Substitutions in a nanobody designed against a PLAT domain-containing protein

The target is a PLAT domain-containing protein from Bacteroidota, and the sequence used here may represent just one domain of it.

Target sequence: MQELNDLELSLLEGLTAKYPQLQSHILFLKVSERKATGEGLDVTLEYVVFNNEFDDTNALFSNGENIEIKGLKEGLSYVIDVTMGQITSIEFSTYKEKWDGKLTDFKILKAE

The site lies mainly on beta strands and their adjoining loops, and the binder is a nanobody (VHH) of 125 residues. Both chains are numbered sequentially, without an antibody numbering scheme.

Starting nanobody: QVQLQESGGGLVQAGGSLRLSCTTSGFDSYRYFTSWFRQAPGEEREFVGAIRRRRGRTDYADSVEGRFTISRDNAKNTFYLQMNSLKTEDTAVYYCARPGGPGFIPMRSAKDLVWGQGTQVTVSS

Computed backbone of the complex, before any changes:
Amino acid sequence: MQELNDLELSLLEGLTAKYPQLQSHILFLKVSERKATGEGLDVTLEYVVFNNEFDDTNALFSNGENIEIKGLKEGLSYVIDVTMGQITSIEFSTYKEKWDGKLTDFKILKAE
Amino acid sequence: QVQLQESGGGLVQAGGSLRLSCTTSGFDSYRYFTSWFRQAPGEEREFVGAIRRRRGRTDYADSVEGRFTISRDNAKNTFYLQMNSLKTEDTAVYYCARPGGPGFIPMRSAKDLVWGQGTQVTVSS
């Protein structure tokens, strides 16, 4: 399993800033898979040695920020999946552009 | 702003099937999932099921699990609710819905959604 990168960590910190009950989760998350989908990237997360109870929350989260990436005209949107109280994935999507799924030279733009 | 339009409702005998459609149009920045709700007379809107945009992962209310299936056709911006083995208690106005803004959006919650106009489903015995 791989470590969270800087973009993933920044977006997860955005989630936990809004929903503090998830703050303790970030230290226990690893990336099990990063799968490019042609117009997006699916990042699957897994917990390593988490001793706290999970609640039954099923929700999706985004601050609505756009992510600039070198090579994309419109950048990326994202959503974070919380299933049964677990942070399970970050899913990135382009705006109908082909993309190789590489997260390089990014900048997070605040949503209005 | 995203707009949603349901269709496919009607009268059907118990044990029968119907397929509802939900077509989306307009500006759609919050297309993370599409959900179906229903509302019987005198009751609050009840969650039926939802489908996530990217992987097609679905979630269903216990009362419809195994009988109803949500699917999508991204090329047509259309979502479907296939309803099989219909029962009289499935009689309701059916709504499709989608998130209206950013935030933490529980998939079963009726809050902060943009709604279609609804389509009537009536199941006769």
């Amino acid at each position: 399993m791989q470590e969270l990168n800087d973009l993933e960590l920044s977006l997860l910190e955005g989630l936990t800033a809004k929903y503090p009950q998830l703050q303790s989760h970030i230290l226990f998350l690893k990336v099990s898979e990063r799968k490019a989908t042609g117009e997006g990237l699916d990042v699957t997360l897994e917990y390593v040695v988490f001793n706290n109870e999970f609640d039954d929350t099923n929700a999706l989260f985004s601050n609505g920020e756009n992510i600039e990436i070198k090579g994309l005209k419109e950048g990326l949107s994202y959503v974070i999946d919380v299933t049964m109280g677990q942070i399970t994935s970050i899913e990135f999507s382009t705006y109908k552009e082909k993309w190789d799924g590489k997260l390089t030279d990014f900048k997070i733009l605040k949503a209005e | 702003q995203v707009q949603l339009q349901e269709s496919g409702g009607g009268l059907v005998q118990a044990g029968g099937s119907l397929r509802l459609s939900c077509t989306t149009s307009g500006f759609d920045s919050y297309r993370y999932f599409t959900s179906w709700f229903r509302q019987a007379p005198g009751e609050e809107r009840e969650f039926v099921g939802a489908i996530r945009r990217r992987r097609g992962r679905t979630d269903y209310a216990d009362s419809v699990e195994g009988r109803f299936t949500i699917s999508r056709d991204n090329a047509k911006n259309t979502f479907y609710l296939q309803m099989n083995s219909l029962k009289t208690e499935d009689t309701a106005v059916y709504y499709c819905a989608r998130p209206g803004g950013p935030g933490f959006i529980p998939m079963r919650s009726a809050k902060d959604l943009v709604w279609g106009q609804g389509t009537q489903v009536t199941v006769s015995s």

On the target, the stretch from N58 to S62 offers backbone groups for hydrogen bonding. Around it are nonpolar surfaces, one formed by L60 and V79 and another by L15, Y19, A59 and F61. Nearby strands carry the acidic D42, D81 and E91, along with the hydroxyls of T83 and S93. In the starting design, the nanobody's CDR3 runs along the exposed backbone, CDR1 rests against target L60 and V79, and an arginine-rich CDR2 faces the acidic region.

All structures and effects described here come from computation, and none from experiment. Each variant is made from the best design so far and compared with it.

1. M107L, in CDR3, is predicted to stabilize the complex and is carried forward. The methionine makes a backbone hydrogen bond with target N58 and lies against target L60. Leucine preserves both interactions and also packs against N58. Its branched, less flexible side chain probably fits this surface more snugly while leaving the backbone pairing intact.

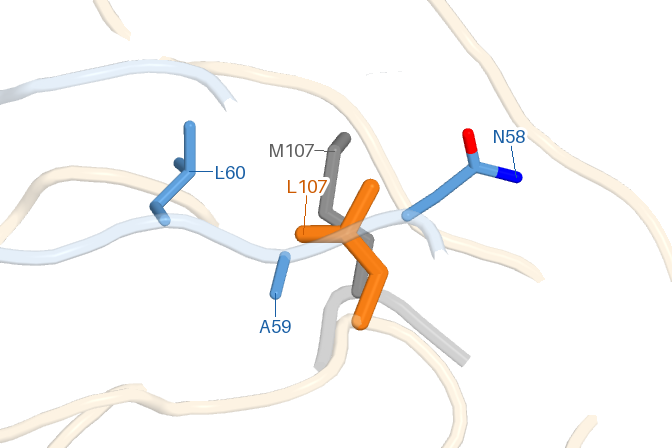
M107L beside target N58, A59 and L60, with the old side chain in gray, the new one in orange and target residues in blue. Each close-up shows one of several predicted models, with close polar atoms joined by dashes; a bond that most other predictions lack is treated as absent in the text.

2. R57E + D59R, in CDR2, is predicted to destabilize the complex severely and is set aside. Beforehand, binder R57 hydrogen-bonds to target T83, and binder D59 only grazes target N58. With the charges exchanged, the nanobody can no longer be placed reliably on the target. A glutamate at position 57 may be repelled by the nearby target D81, but the two substitutions cannot be separated here.

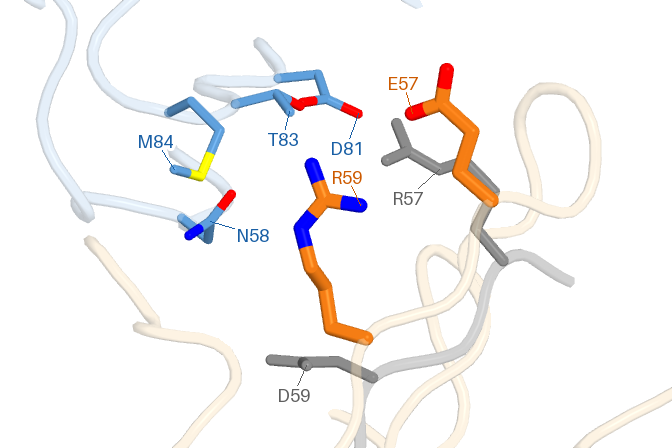
R57E + D59R with target N58, D81, T83 and M84.

3. G100A + I105Y, in CDR3, has a predicted stabilizing effect, and both substitutions join the best design so far. Neither glycine nor alanine at position 100 makes a lasting contact with the target, and tyrosine at 105 keeps the backbone hydrogen bond that isoleucine makes with target L60. The contacts therefore do not explain the gain. Alanine might restrict the loop's flexibility, but either substitution could be responsible.

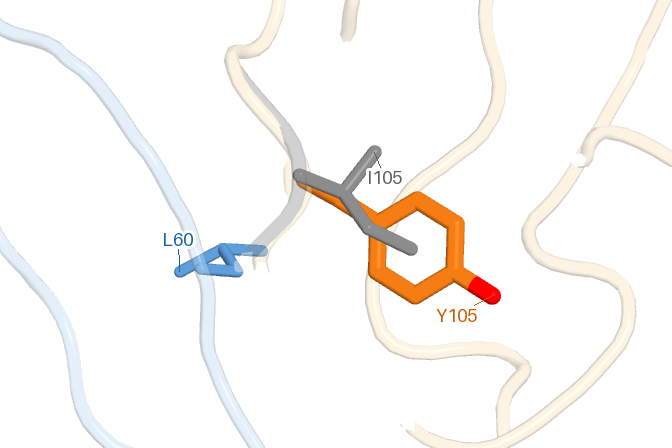
I105Y next to target L60.

4. Y32F, in CDR1, leaves predicted stability essentially unchanged, so the tyrosine stays. In the best design so far, its ring sits against target L60 and V79, whereas phenylalanine sits against target S62 and V79. Elsewhere, binder R57 loses its hydrogen bond to target T83. The tyrosine hydroxyl seems to contribute little overall, since a ring without it covers much the same surface.

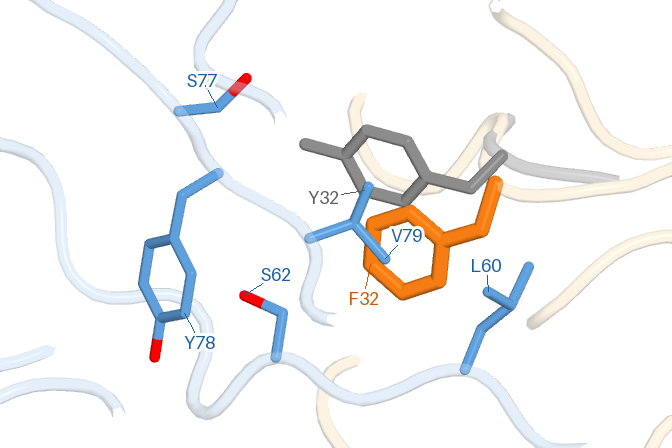
Y32F among target L60, S62, S77, Y78 and V79.

5. R31L + R55S, spanning CDR1 and CDR2, is predicted to stabilize the complex and becomes the best design so far. Position 31 has no persistent target contact with either side chain. Binder R55, which at this stage forms a salt bridge with target E91, gives way to a serine with no stable partner, and binder R54 loses a hydrogen bond to target T37. These losses do not account for an improvement. Thinning a crowded group of arginines may reduce repulsion within the nanobody, though neither substitution is tested alone.

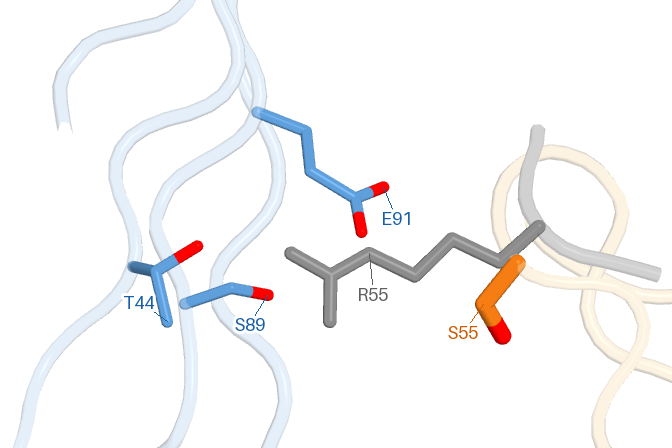
R55S near target T44, S89 and E91.

6. With R52S + P106V, in CDR2 and CDR3, the prediction is a large destabilization, and the variant is dropped. Binder R52 forms a salt bridge with target D81 and a hydrogen bond with target T83, while the much shorter serine only brushes target L60. At position 106, proline and valine both make marginal contact with target N58 and A59. Loss of the arginine's polar interactions is the likelier cause, although removing the proline could also alter the loop.

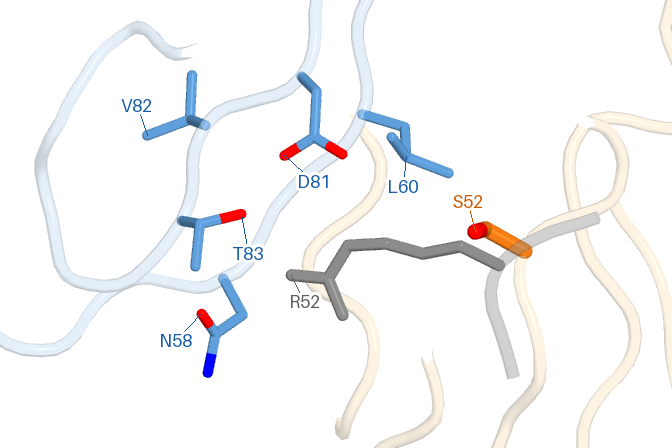
R52S with target N58, L60, D81, V82 and T83.

7. R52H + Y105V, in the same two loops, is predicted to destabilize the complex strongly and is not kept. Histidine settles against target L60 without replacing the arginine's bonds to target D81 and T83. Valine retains the backbone hydrogen bond from position 105 to target L60. Nearby, binder F104 gains contact with target T57, and binder P102 loses contact with target G64. Histidine is short and mostly uncharged at neutral pH, so it plausibly makes a poor partner for the aspartate, but a cost from losing the tyrosine cannot be excluded.

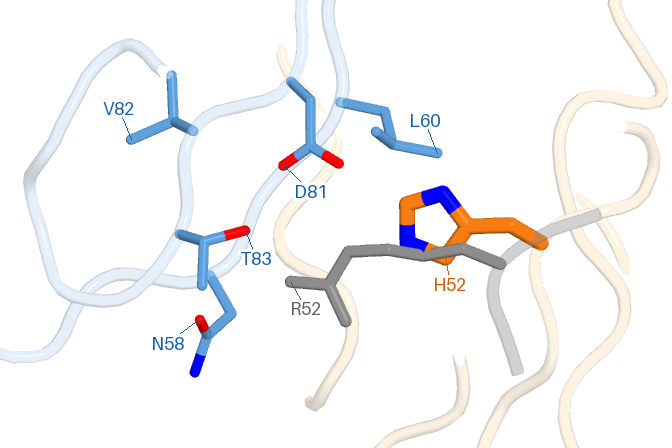
R52H alongside target L60, D81 and T83.

8. P106D, in CDR3, makes no appreciable difference to predicted stability, and the proline is retained. Proline skims target N58 and A59, and aspartate touches these and target T57 just as lightly. A hydrogen bond also appears between binder D59 and target N58, without evident benefit. This side chain seems peripheral to the interface, and the loop apparently manages without the proline ring.

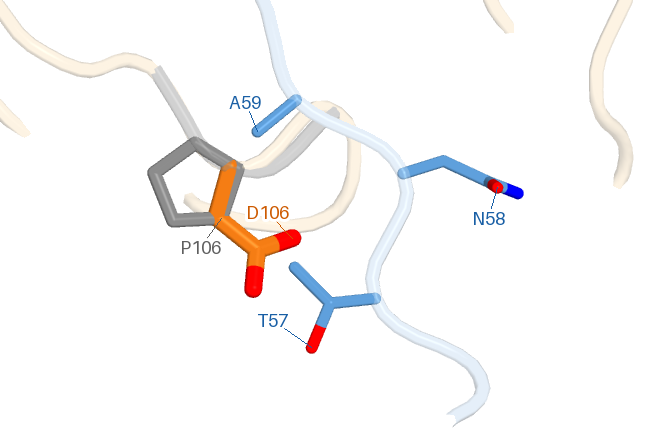
P106D beside target T57, N58 and A59.

9. F104M + P106N, both in CDR3, brings a large predicted destabilization and is discarded. Binder F104 nestles among target L15, Y19, A59 and F61. Methionine keeps the rest of this packing but misses L15, and binder F27 separately loses contact with target Y95. Asparagine at 106 stays as loosely associated with target N58 and A59 as proline. Since position 106 tolerates aspartate, suspicion falls mainly on F104M, whose flexible chain may fill the hydrophobic patch less well than a broad ring.

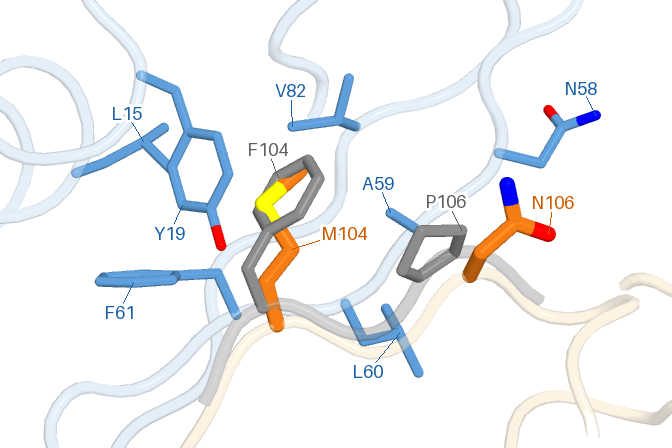
F104M + P106N with target L15, Y19, N58, A59 and F61.

10. P106D + K111A, in CDR3, is predicted to be about neutral, and neither substitution is adopted. The aspartate again adds a glancing contact with target T57 to those with N58 and A59, and binder D59 again gains a hydrogen bond to target N58. Binder position 111 does not engage the target consistently as either lysine or alanine, which fits the lack of effect from removing its charge.

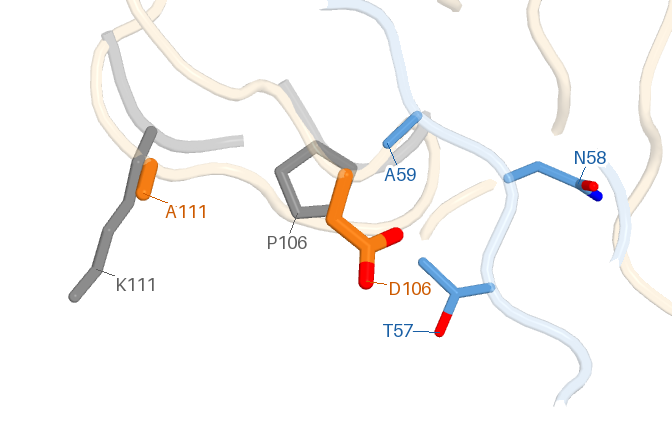
P106D + K111A with target T57, N58 and A59.

11. S29F + R52N, in CDR1 and CDR2, is predicted to destabilize the complex greatly, so the best design so far stands. In that design, binder S29 lies against target Y95, and binder R52 bonds to target D81 and T83. The variant has no dependable bound arrangement from which to read new contacts. Asparagine lacks arginine's reach and charge, in keeping with the earlier losses involving position 52, but the bulky phenylalanine at 29 may contribute as well.

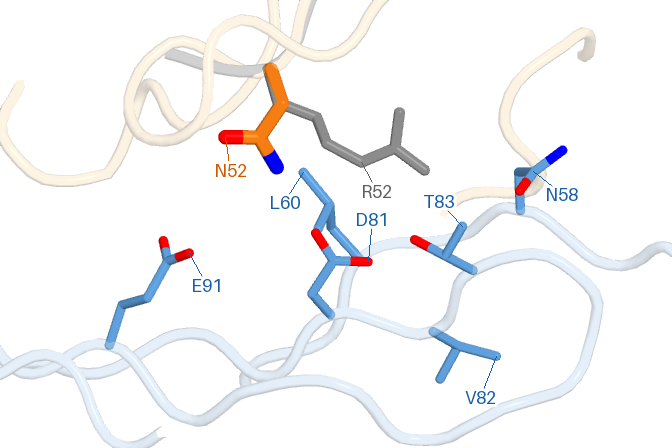
R52N, with the variant superimposed on the earlier design's pose, near target L60, D81, T83 and E91.

12. R57I, in CDR2, has little effect on predicted stability and is not carried forward. By now binder R57 forms a salt bridge with target D81 and both hydrogen-bonds to and packs against target T83. Isoleucine maintains none of this, and binder F27 also loses its contact with target Y95. The arginine's interactions may be dispensable because binder R52 engages the same target residues. A salt bridge can look convincing yet barely repay the cost of removing water from its charges.

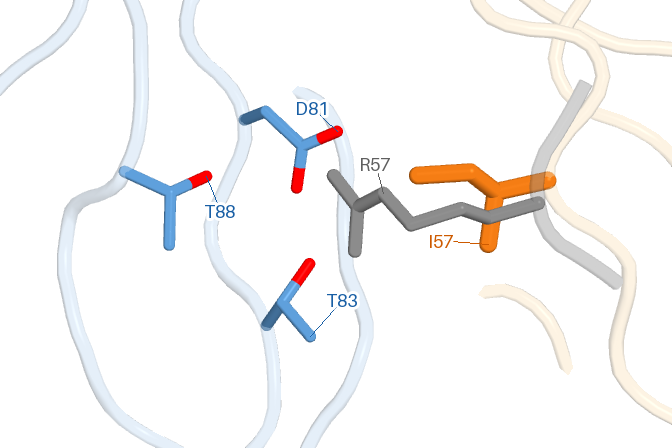
R57I near target D81, T83 and T88.

13. For S29F + P102L, in CDR1 and CDR3, a strong destabilization is predicted, and the variant is rejected. Phenylalanine contacts target Y95 as serine does, and leucine contacts target N63 and G64 as proline does. The visible loss is the packing of binder F27 against target Y95, but that also disappears with the neutral R57I, so the contacts explain little. Proline may hold CDR3 in a useful shape, or phenylalanine may crowd CDR1. Both variants containing S29F fare badly, but neither isolates it.

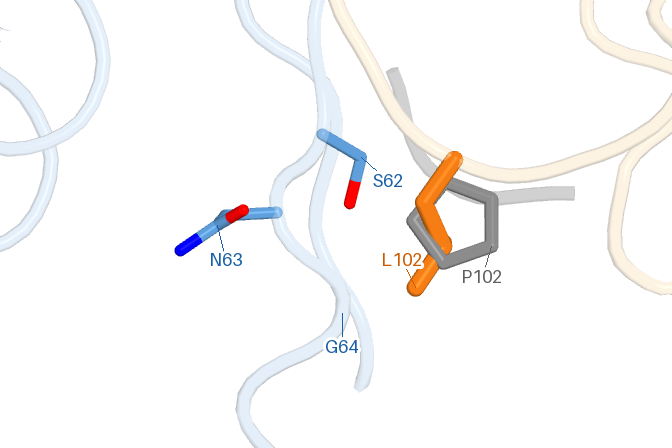
P102L beside target S62, N63 and G64.

14. R57I + G103F, in CDR2 and CDR3, is predicted to destabilize the complex sharply and is left behind. Isoleucine again gives up the contacts with target D81 and T83, but because that substitution is neutral alone, the damage points to G103F. The glycine makes a backbone hydrogen bond with target S62, whereas phenylalanine loses it and only skirts target L60, F61 and S62. The disturbance spreads, separating binder Y32 from target L60, binder P102 from target N63 and binder F104 from target L15. The backbones probably approach too closely here to admit a large side chain.

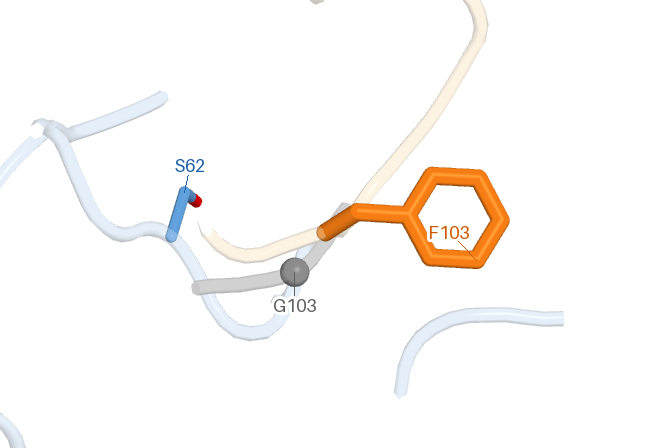
G103F next to target S62.

15. R54M, in CDR2, is predicted to destabilize the complex, so the arginine remains. Binder R54 forms a salt bridge with target D42, lies along target E91, and hydrogen-bonds to target S93 and the backbone of target F92. Methionine merely rests against S93, and binder R52 also loses its hydrogen bond to target T83. Methionine offers much of arginine's length but neither its charge nor its hydrogen-bond donors, which suggests that the guanidinium group is what suits this polar spot.

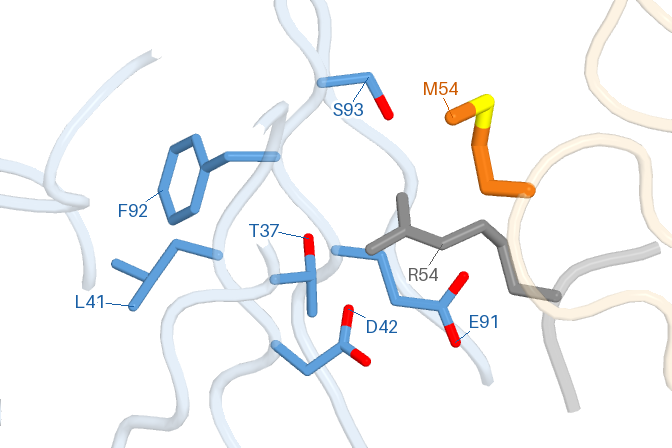
R54M among target T37, D42, E91, F92 and S93.

16. F33N + R52K, in CDR1 and CDR2, produces a severe predicted destabilization and is not retained. Before the change, binder F33 covers target L60, and binder R52 bonds to target D81 and T83. Afterwards, the nanobody's position is too uncertain to assign contacts. Lysine keeps the charge but cannot reproduce arginine's hydrogen-bonding geometry, while asparagine puts a polar group where a ring meets a leucine. Either could be costly, so this variant does not settle whether lysine alone would serve.

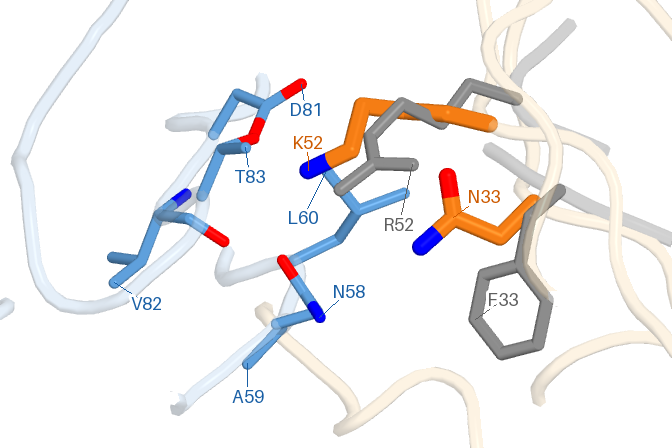
F33N + R52K, with the variant superimposed on the earlier design's pose, near target N58, L60, D81 and T83.

17. S29R + Y32V, in CDR1, leaves the complex about as stable as before in the prediction and is not adopted. Arginine keeps the serine's contact with target Y95, adds packing against target G64 and S77, and hydrogen-bonds to the G64 backbone. Valine retains the tyrosine's contacts with target L60 and V79 but not S62, and binder P102 parts from target G64. Gains at position 29 may offset losses at 32, or both substitutions may simply matter little.

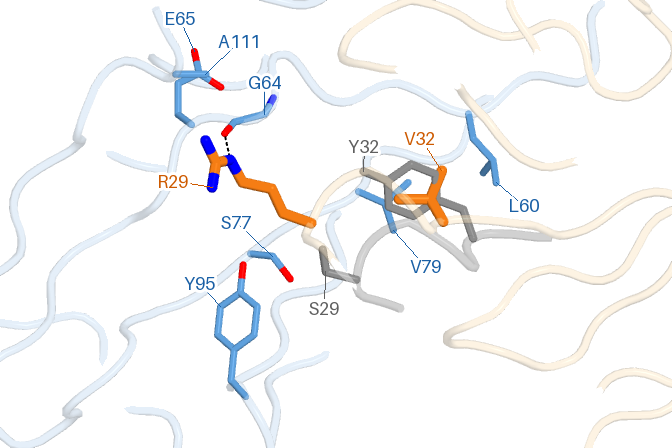
S29R + Y32V with target L60, G64, S77, V79 and Y95.

The best design overall is variant 5, which carries R31L + R55S + G100A + I105Y + M107L relative to the start. Together these substitutions are predicted to stabilize the complex greatly, and the interface is modelled with confidence.

Final nanobody: QVQLQESGGGLVQAGGSLRLSCTTSGFDSYLYFTSWFRQAPGEEREFVGAIRRRSGRTDYADSVEGRFTISRDNAKNTFYLQMNSLKTEDTAVYYCARPAGPGFYPLRSAKDLVWGQGTQVTVSS

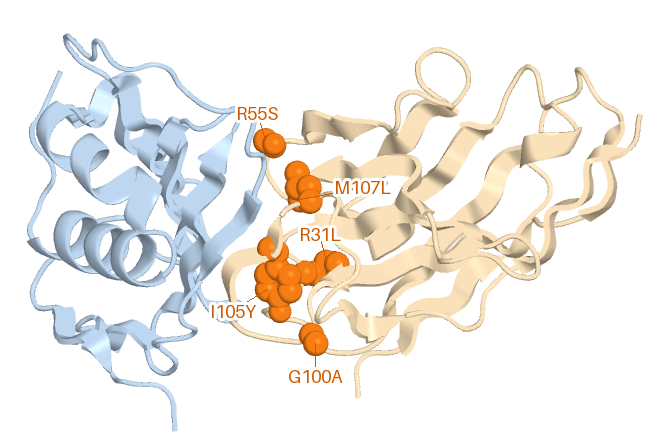
The whole final complex, with the target in pale blue, the nanobody in pale orange and the side chains that differ from the start as orange spheres.

Against this target, the predictions favor a CDR3 whose backbone at positions 103, 105 and 107 pairs with target S62, L60 and N58. Glycine suits the close approach at 103, and leucine does better than methionine at 107. The preferred design also has phenylalanine at 104, covering target L15, Y19, A59 and F61, and nonpolar surface at 32 and 33 over target L60, with no apparent need for a hydroxyl at 32. On the acidic side, the predictions favor arginine at binder position 54 for target D42 and S93, and at 52 for target D81 and T83. The case for binder F33, R52, P102 and F104 rests on paired substitutions, although every variant that replaces R52 fares far worse.

There appears to be more freedom at binder positions 57, 106 and 111, and positive charge is not helpful everywhere, since replacing R31 and R55 together improves the prediction. The changes the predictions argue against are bulk at 103, loss of the arginines at 52 and 54 and, more tentatively, loss of the rings at 33 and 104, along with the combinations R57E + D59R and S29F + P102L.